User: The target is a type II toxin-antitoxin system RelE/ParE family toxin from Aquidulcibacter, possibly just one domain of it.

Target sequence: MKLSWTHQAFGDREAILDHIARDNAIAAVETDDLIVAAVENLLVFPMMGRLGRVAGTRELVVAKSDYIVAYRLADQHQEVVILCVIHGAQQWPEMME

Starting nanobody sequence: QVQLVESGGGLVQPGGSLRLSCAASGFTSSNIDFAWFRQAPGKEREGVSWLLWEGGSKTYVDSVKDRFTISRHNANNTVYLQMNMLKPEDTAIYYCAALRRYYDGGELIAYVYWGQGTQVTVSS

The predicted pose of the binder on its target:
Amino acid sequence: MKLSWTHQAFGDREAILDHIARDNAIAAVETDDLIVAAVENLLVFPMMGRLGRVAGTRELVVAKSDYIVAYRLADQHQEVVILCVIHGAQQWPEMME
Amino acid sequence: QVQLVESGGGLVQPGGSLRLSCAASGFTSSNIDFAWFRQAPGKEREGVSWLLWEGGSKTYVDSVKDRFTISRHNANNTVYLQMNMLKPEDTAIYYCAALRRYYDGGELIAYVYWGQGTQVTVSS
Repeated sequence: MKLSWTHQAFGDREAILDHIARDNAIAAVETDDLIVAAVENLLVFPMMGRLGRVAGTRELVVAKSDYIVAYRLADQHQEVVILCVIHGAQQWPEMME
Repeated sequence: QVQLVESGGGLVQPGGSLRLSCAASGFTSSNIDFAWFRQAPGKEREGVSWLLWEGGSKTYVDSVKDRFTISRHNANNTVYLQMNMLKPEDTAIYYCAALRRYYDGGELIAYVYWGQGTQVTVSS
């Protein structure tokens, strides 16, 4: 299983880190750790995210944070491509059961 | 306590068959996704097959398509991997993995669990 981060996705992580670190450096590192851990779970279960608002993409909620990872699968699901990391205010909670 | 226990590995001739079992215990719900991974000597662990709880979707890596079949018995959270037409290249330790989802304070939490593995050896 192969993991790739787009330039946009790396930039999103850096921006999130910098934004949070202005007020709380420990919280910034903890949030980035949560994002990385959630993405690493995709290497085991690449289809765990729900279908994304953009066709051909999926979205993974990063638990204990306000962030969502948008990604796509490539190479017959042998590659996970992280497209961006977005703030959960754009999260779509239709059913939470 | 959550546990995954693989069984059914062994030594088999090329062209033979084996059925692996993964018994999942300690789960409080049935909405569990399962996967089989394998690791050959000197290689990284690779995905083999996935079974999603929602919709029952099954996925296979190309090298095992039409030879391997993943299935489960929902009443006891037991997952099977039927391996037919085995090749020496299939020699590996096979691991069961499970994705558990649950709510904690209204937040959906996901955890991945691993079994300890079962050896499959296909003699040439």

Expert: All structures and effects on binding here are a model's predictions, plausible but not measured.

User: Numbering each chain sequentially, what does I109F+A110F do to the nanobody?

Expert: Predicted binding is greatly improved, and this mutant becomes the current lead. In CDR3, I109 only grazes target A63, and A110 hardly reaches target N41 and M48. Now F109 lies against target A63 and K64, while F110 rests on target M48 and L60. The rings probably bury nonpolar surface that the smaller side chains leave open, though their separate contributions are unknown.

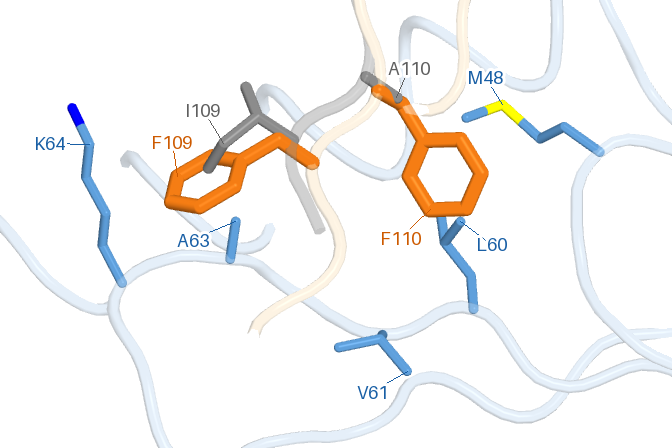
I109F+A110F near target M48, L60, A63 and K64, with old side chains gray, new ones orange and target residues blue. In every panel, a dashed line is a polar contact in that particular model; only those that persist from model to model count as bonds in the text.

User: What about L99A+E107I?

Expert: It ranks far below the current lead. In CDR3, L99 covers target F45 and M48, while E107 touches target A63 and hydrogen-bonds to the backbone of K64. The mutant has no reliable placement on the target. Alanine removes most of a hydrophobic side chain and isoleucine has no polar tip, so either could be responsible.

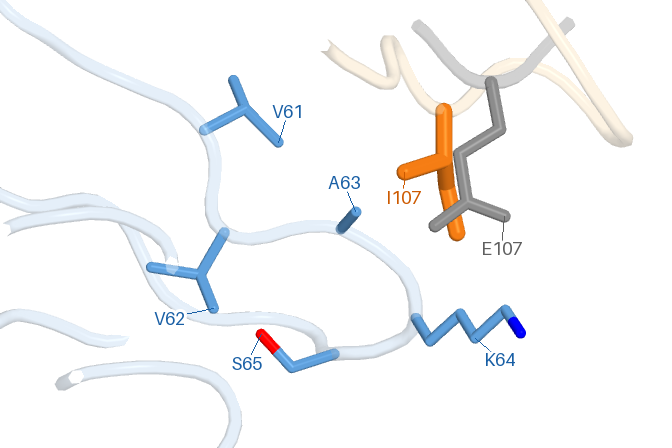
E107I beside target V62, A63, K64 and S65.

User: How does D33E+R101A fare?

Expert: The modelled interface deteriorates sharply. In CDR1, E33 still meets target F45, as D33 does. In CDR3, however, A101 makes no steady contact where R101 hydrogen-bonds to the backbone of target M48. Binder W50 also loses touch with target M1. The missing hydrogen bond is a plausible cause, although the longer acid may contribute.

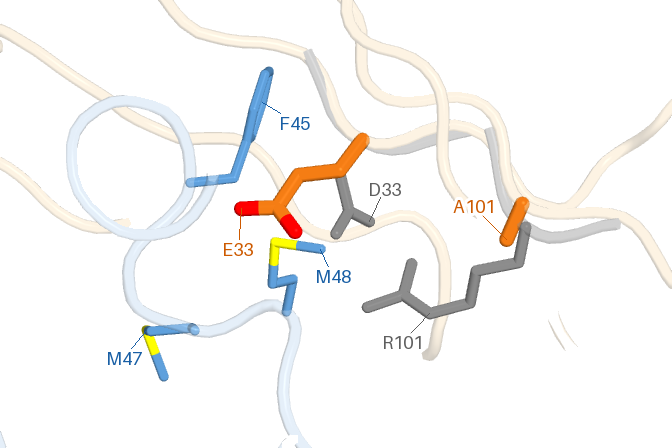
D33E+R101A with target F45, M47 and M48.

User: And A98P+V112A?

Expert: This mutant underperforms badly in silico, with no dependable binding geometry. In the lead's CDR3, A98 just brushes target F45, whereas V112 sits against target N41, V44 and F45. Alanine would cover less of that patch, and proline could distort the base of the loop.

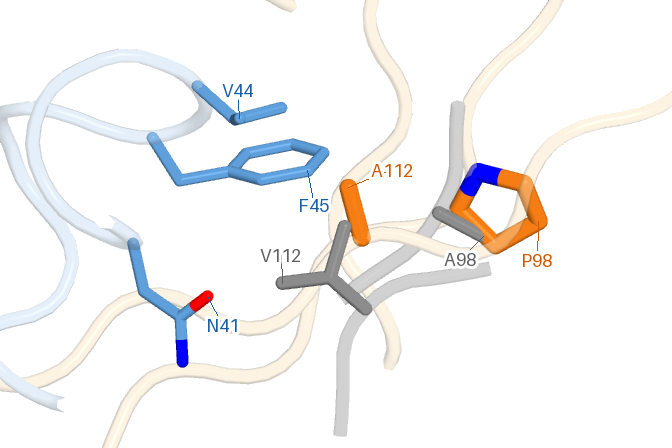
A98P+V112A laid onto the lead's pose, near target N41, V44 and F45.

User: What happens with A98M+R101W?

Expert: Predicted binding is strongly reduced, and the complex becomes uncertain. Methionine adds bulk at binder position 98, where alanine has only a marginal contact with target F45. Tryptophan is unlikely to reproduce the hydrogen bond from the long, flexible R101 to the target's M48 backbone.

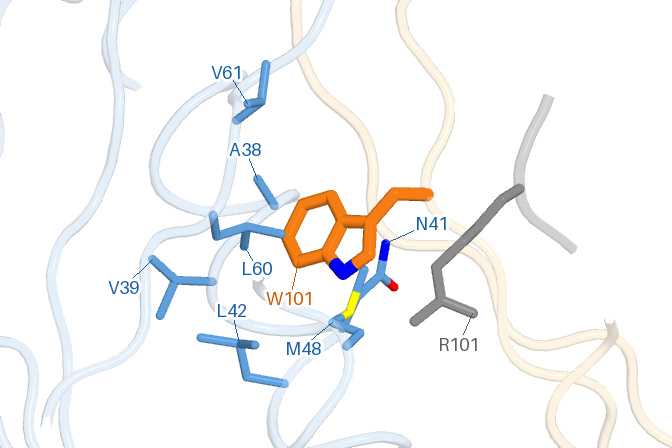
R101W laid onto the lead's pose, near target N41, L42, M48 and L60.

User: What is the result of A35T+F110W?

Expert: It ranks much lower, and the model cannot place it with confidence. In the lead, A35 of CDR1 lies against target F45, and F110 against target M48 and L60. Both replacements are larger, so crowding at either site is a reasonable guess.

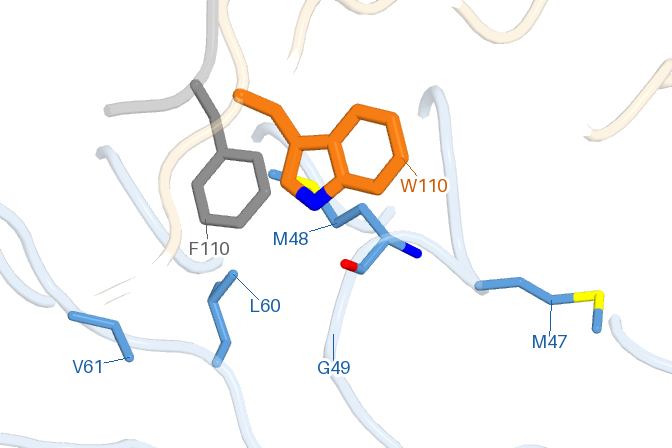
F110W laid onto the lead's pose, beside target M48, G49 and L60.

User: How about T59V+A97G?

Expert: The mutant falls far behind in silico and has no trustworthy pose. T59 in CDR2 only skims target M47 and H77, while A97 in CDR3 contacts target F45 directly. Glycine removes that methyl group and loosens the backbone, which may matter, but the hydroxyl lost at position 59 cannot be ruled out.

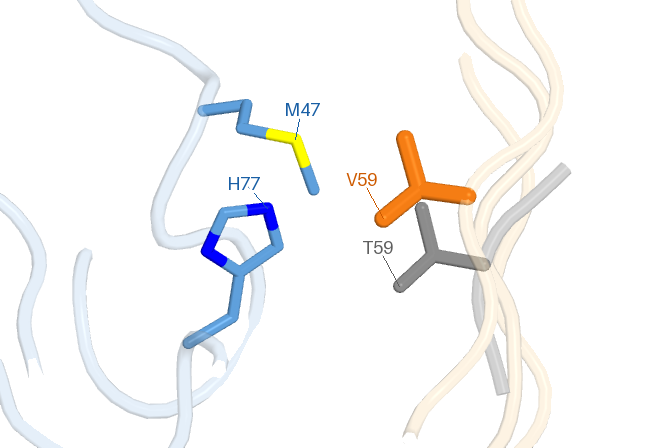
T59V near target M47 and H77.

User: What does L99Q+F109A do?

Expert: Predicted binding drops steeply. Binder Q99 keeps the leucine's contacts with target F45 and M48, but brings a polar amide to a greasy surface. A109 only grazes target A63, giving up the ring's contact with A63 and K64. Both changes probably reduce hydrophobic burial.

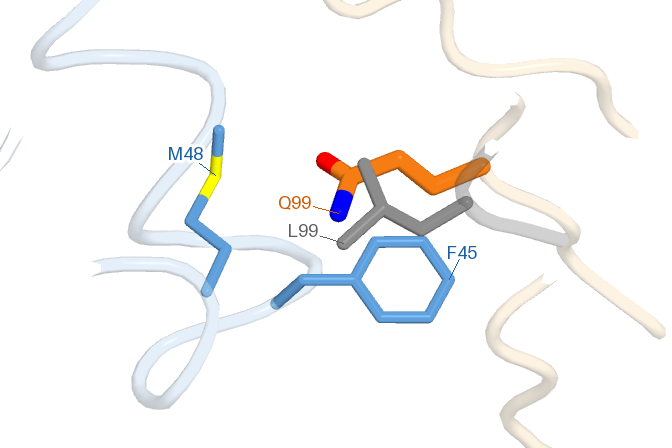
L99Q with target F45 and M48.

User: And L99I+V112M?

Expert: It ranks far lower, with no well-defined complex. The lead's L99 contacts target F45 and M48, and its V112 contacts target N41, V44 and F45. Both replacements remain hydrophobic, but isoleucine branches closer to the backbone than leucine, and methionine is longer than valine and unbranched. Shape therefore seems to matter at one or both sites.

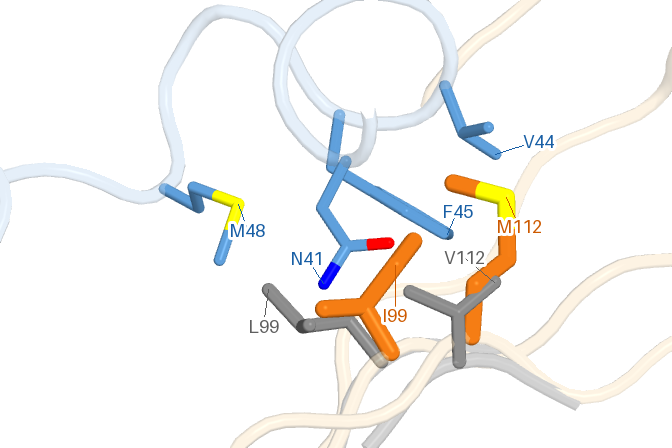
L99I+V112M laid onto the lead's pose, with target N41, V44, F45 and M48.

User: What comes of D33N+L99Y?

Expert: The modelled interface deteriorates severely, leaving no credible pose. Binder D33 and L99 both touch target F45, and L99 also reaches target M48. Asparagine keeps the aspartate's size but removes its charge, while tyrosine may be too bulky for the leucine's space.

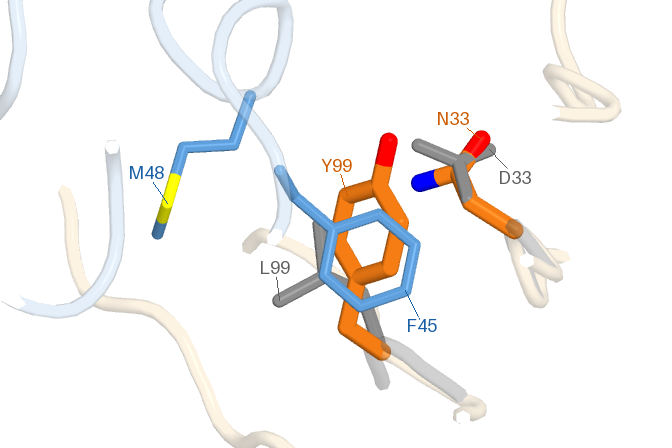
D33N+L99Y laid onto the lead's pose, beside target F45 and M48.

User: How does L52W+R101Q compare?

Expert: It underperforms the current lead by a wide margin, and its placement is unresolved. L52 in CDR2 rests on target M47, where tryptophan might not fit. Glutamine can donate hydrogen bonds, but it is neutral and shorter than R101, so it may fall short of the target's M48 backbone.

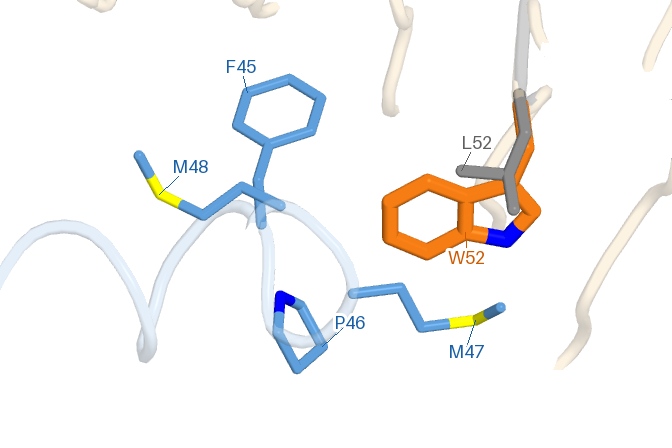
L52W near target F45, P46, M47 and M48.

User: What about D33L+L99Y?

Expert: Predicted binding is much reduced, without a reliable pose. Leucine at binder position 33 might seem to suit target F45, but it gives no rescue alongside Y99. The shared tyrosine, replacing a leucine that contacts target F45 and M48, could explain both this result and D33N+L99Y, though losing the aspartate is also common to both.

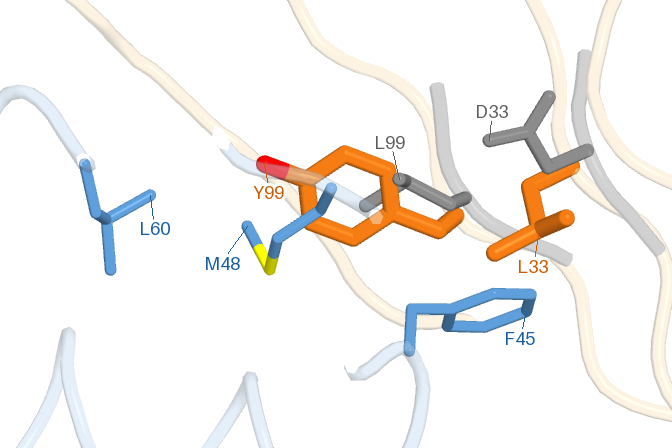
D33L+L99Y laid onto the lead's pose, with target F45, M48 and L60.

User: And A97W+F110Y?

Expert: This one ranks far lower and finds no convincing position on the target. Binder A97 is close enough to touch target F45 with just a methyl group, so tryptophan probably has no room. Tyrosine adds a hydroxyl to the F110 ring, which contacts nonpolar target M48 and L60, but that smaller change cannot be judged separately.

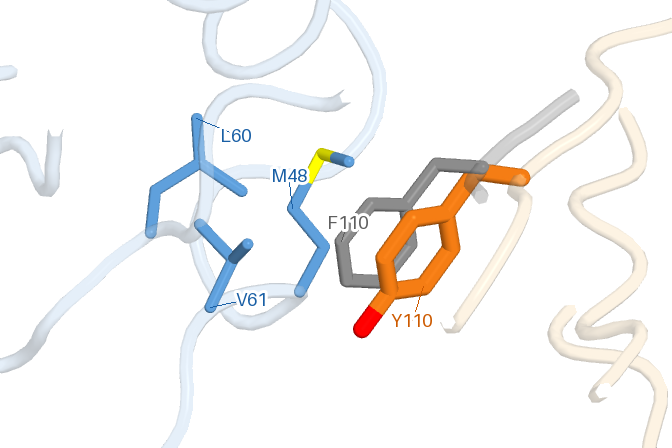
F110Y laid onto the lead's pose, beside target M48, L60 and V61.

User: What is predicted for A35Y+L108V?

Expert: The modelled interface deteriorates markedly, and the pose becomes unreliable. L108 in CDR3 makes only glancing contact with target A63, whereas binder A35 sits directly against target F45. Together with the threonine mutant, this suggests little spare room at position 35, although neither mutation is tested alone.

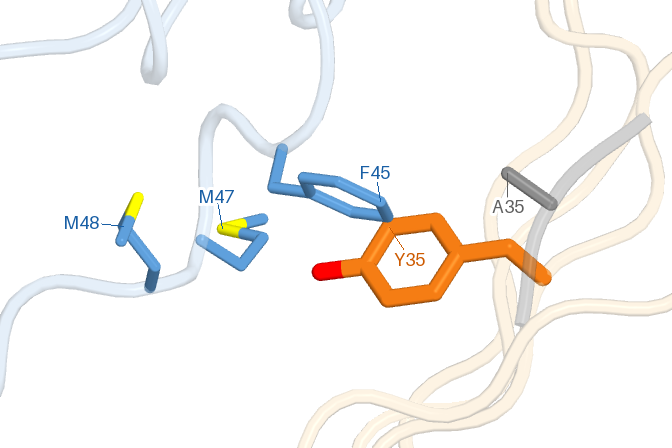
A35Y near target F45, M47 and M48.

User: How does G106P+V112I do?

Expert: It outperforms the current lead in silico and takes its place, keeping F109 and F110. Binder I112 contacts the same target residues as valine, N41, V44 and F45, and may fill the space better while retaining the branch near the backbone. Neither G106 nor P106 steadily touches the target, but proline could stiffen CDR3. The gain may come from either or both.

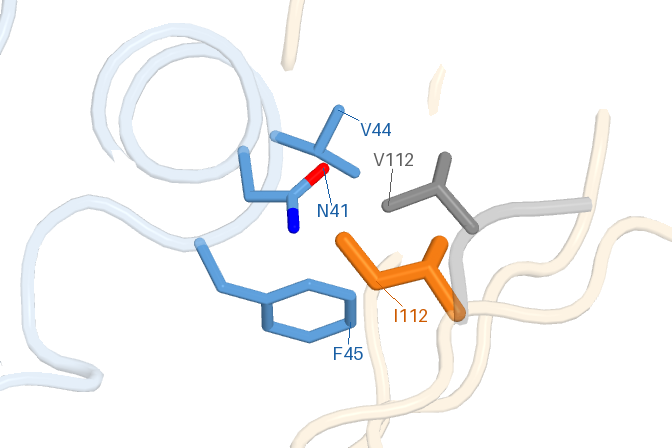
V112I against target N41, V44 and F45.

User: What does F34Y+Y103N do?

Expert: It ranks lower than the new lead. Position 34 in CDR1 just brushes target F45 with either ring, and position 103 in CDR3 has no steady target contact before or after. The contacts do not explain the decline.

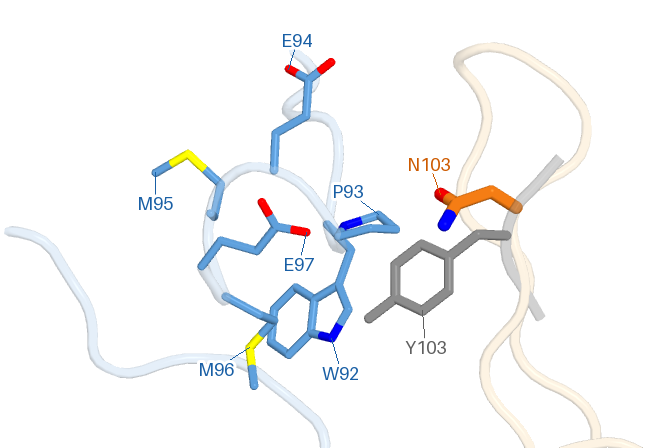
Y103N with the target stretch from W92 to E97.

User: And G105L+I112Q?

Expert: Predicted binding is heavily reduced, and no pose is dependable. Glutamine puts a polar group where binder I112 meets target N41, V44 and F45, a largely hydrophobic patch. G105 has no steady target contact, but replacing a glycine could alter the turn of CDR3.

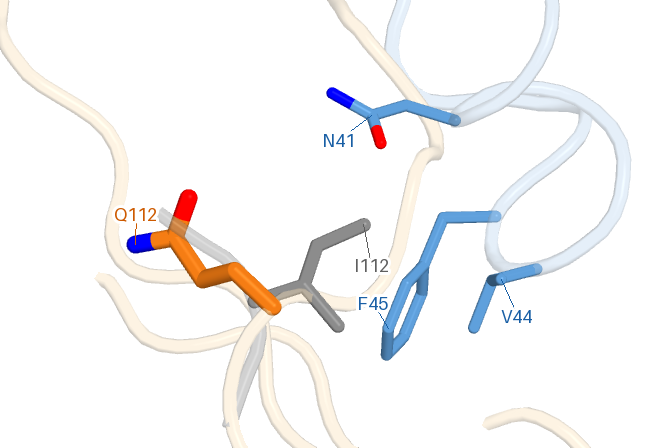
I112Q laid onto the lead's pose, near target N41, V44 and F45.

User: What about L52F+Y103E?

Expert: The mutant underperforms substantially in silico. Binder F52 touches target M47 just as leucine does, and E103, like the tyrosine, makes no lasting contact. A poorer fit at position 52 or a change within CDR3 is possible, but the contacts leave the loss unexplained.

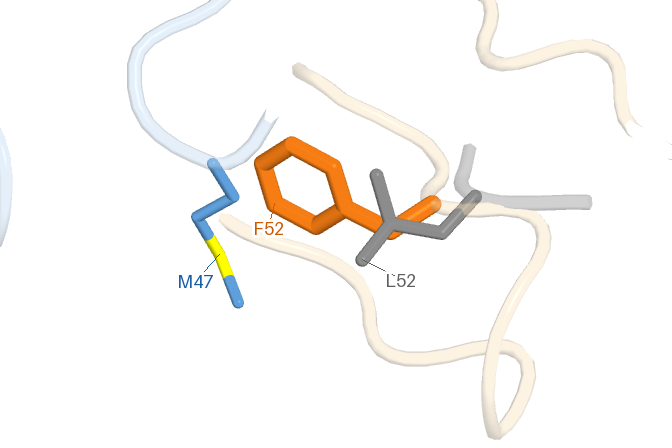
L52F beside target M47.

User: Which design is best overall?

Expert: The nanobody carrying G106P+I109F+A110F+V112I. It ranks far above the start, although its predicted interface is only moderately confident.

Its sequence: QVQLVESGGGLVQPGGSLRLSCAASGFTSSNIDFAWFRQAPGKEREGVSWLLWEGGSKTYVDSVKDRFTISRHNANNTVYLQMNMLKPEDTAIYYCAALRRYYDGPELFFYIYWGQGTQVTVSS

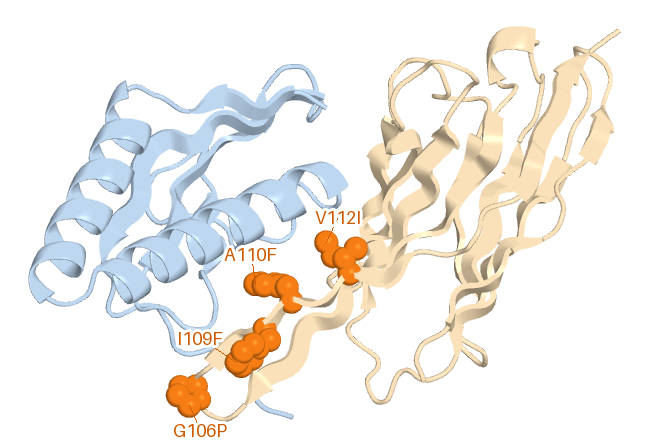
The final complex, with the target pale blue, the binder pale orange and side chains that differ from the start as orange spheres.

User: What does this target want from a binder?

Expert: The predictions favor close, mostly hydrophobic packing around target V44, F45 and M48. Binder D33, A35, W50, A97, L99 and I112 surround target F45, while framework F37 and W114 join I112 on target V44. The favored pattern is alanine at 35 and 97, leucine at 99, and a compact branched side chain at 112, with isoleucine in the best design.

Beside that core, they favor binder F109 on target A63 and K64, F110 on target M48 and L60, and L52 on target M47. Binder W50 and R101 supply hydrogen bonds to the backbone of target V44 and M48, respectively. P106 is carried along without a steady contact.

They disfavor enlarging binder positions 35, 52 or 110, swapping out D33, A97, L99 or R101, shrinking 109, and making 112 tiny, polar or long and unbranched. Because every mutation comes in a pair, these preferences are inferences. Overall, the predictions favor adding nonpolar coverage where contact is slight while preserving the close fit around target F45.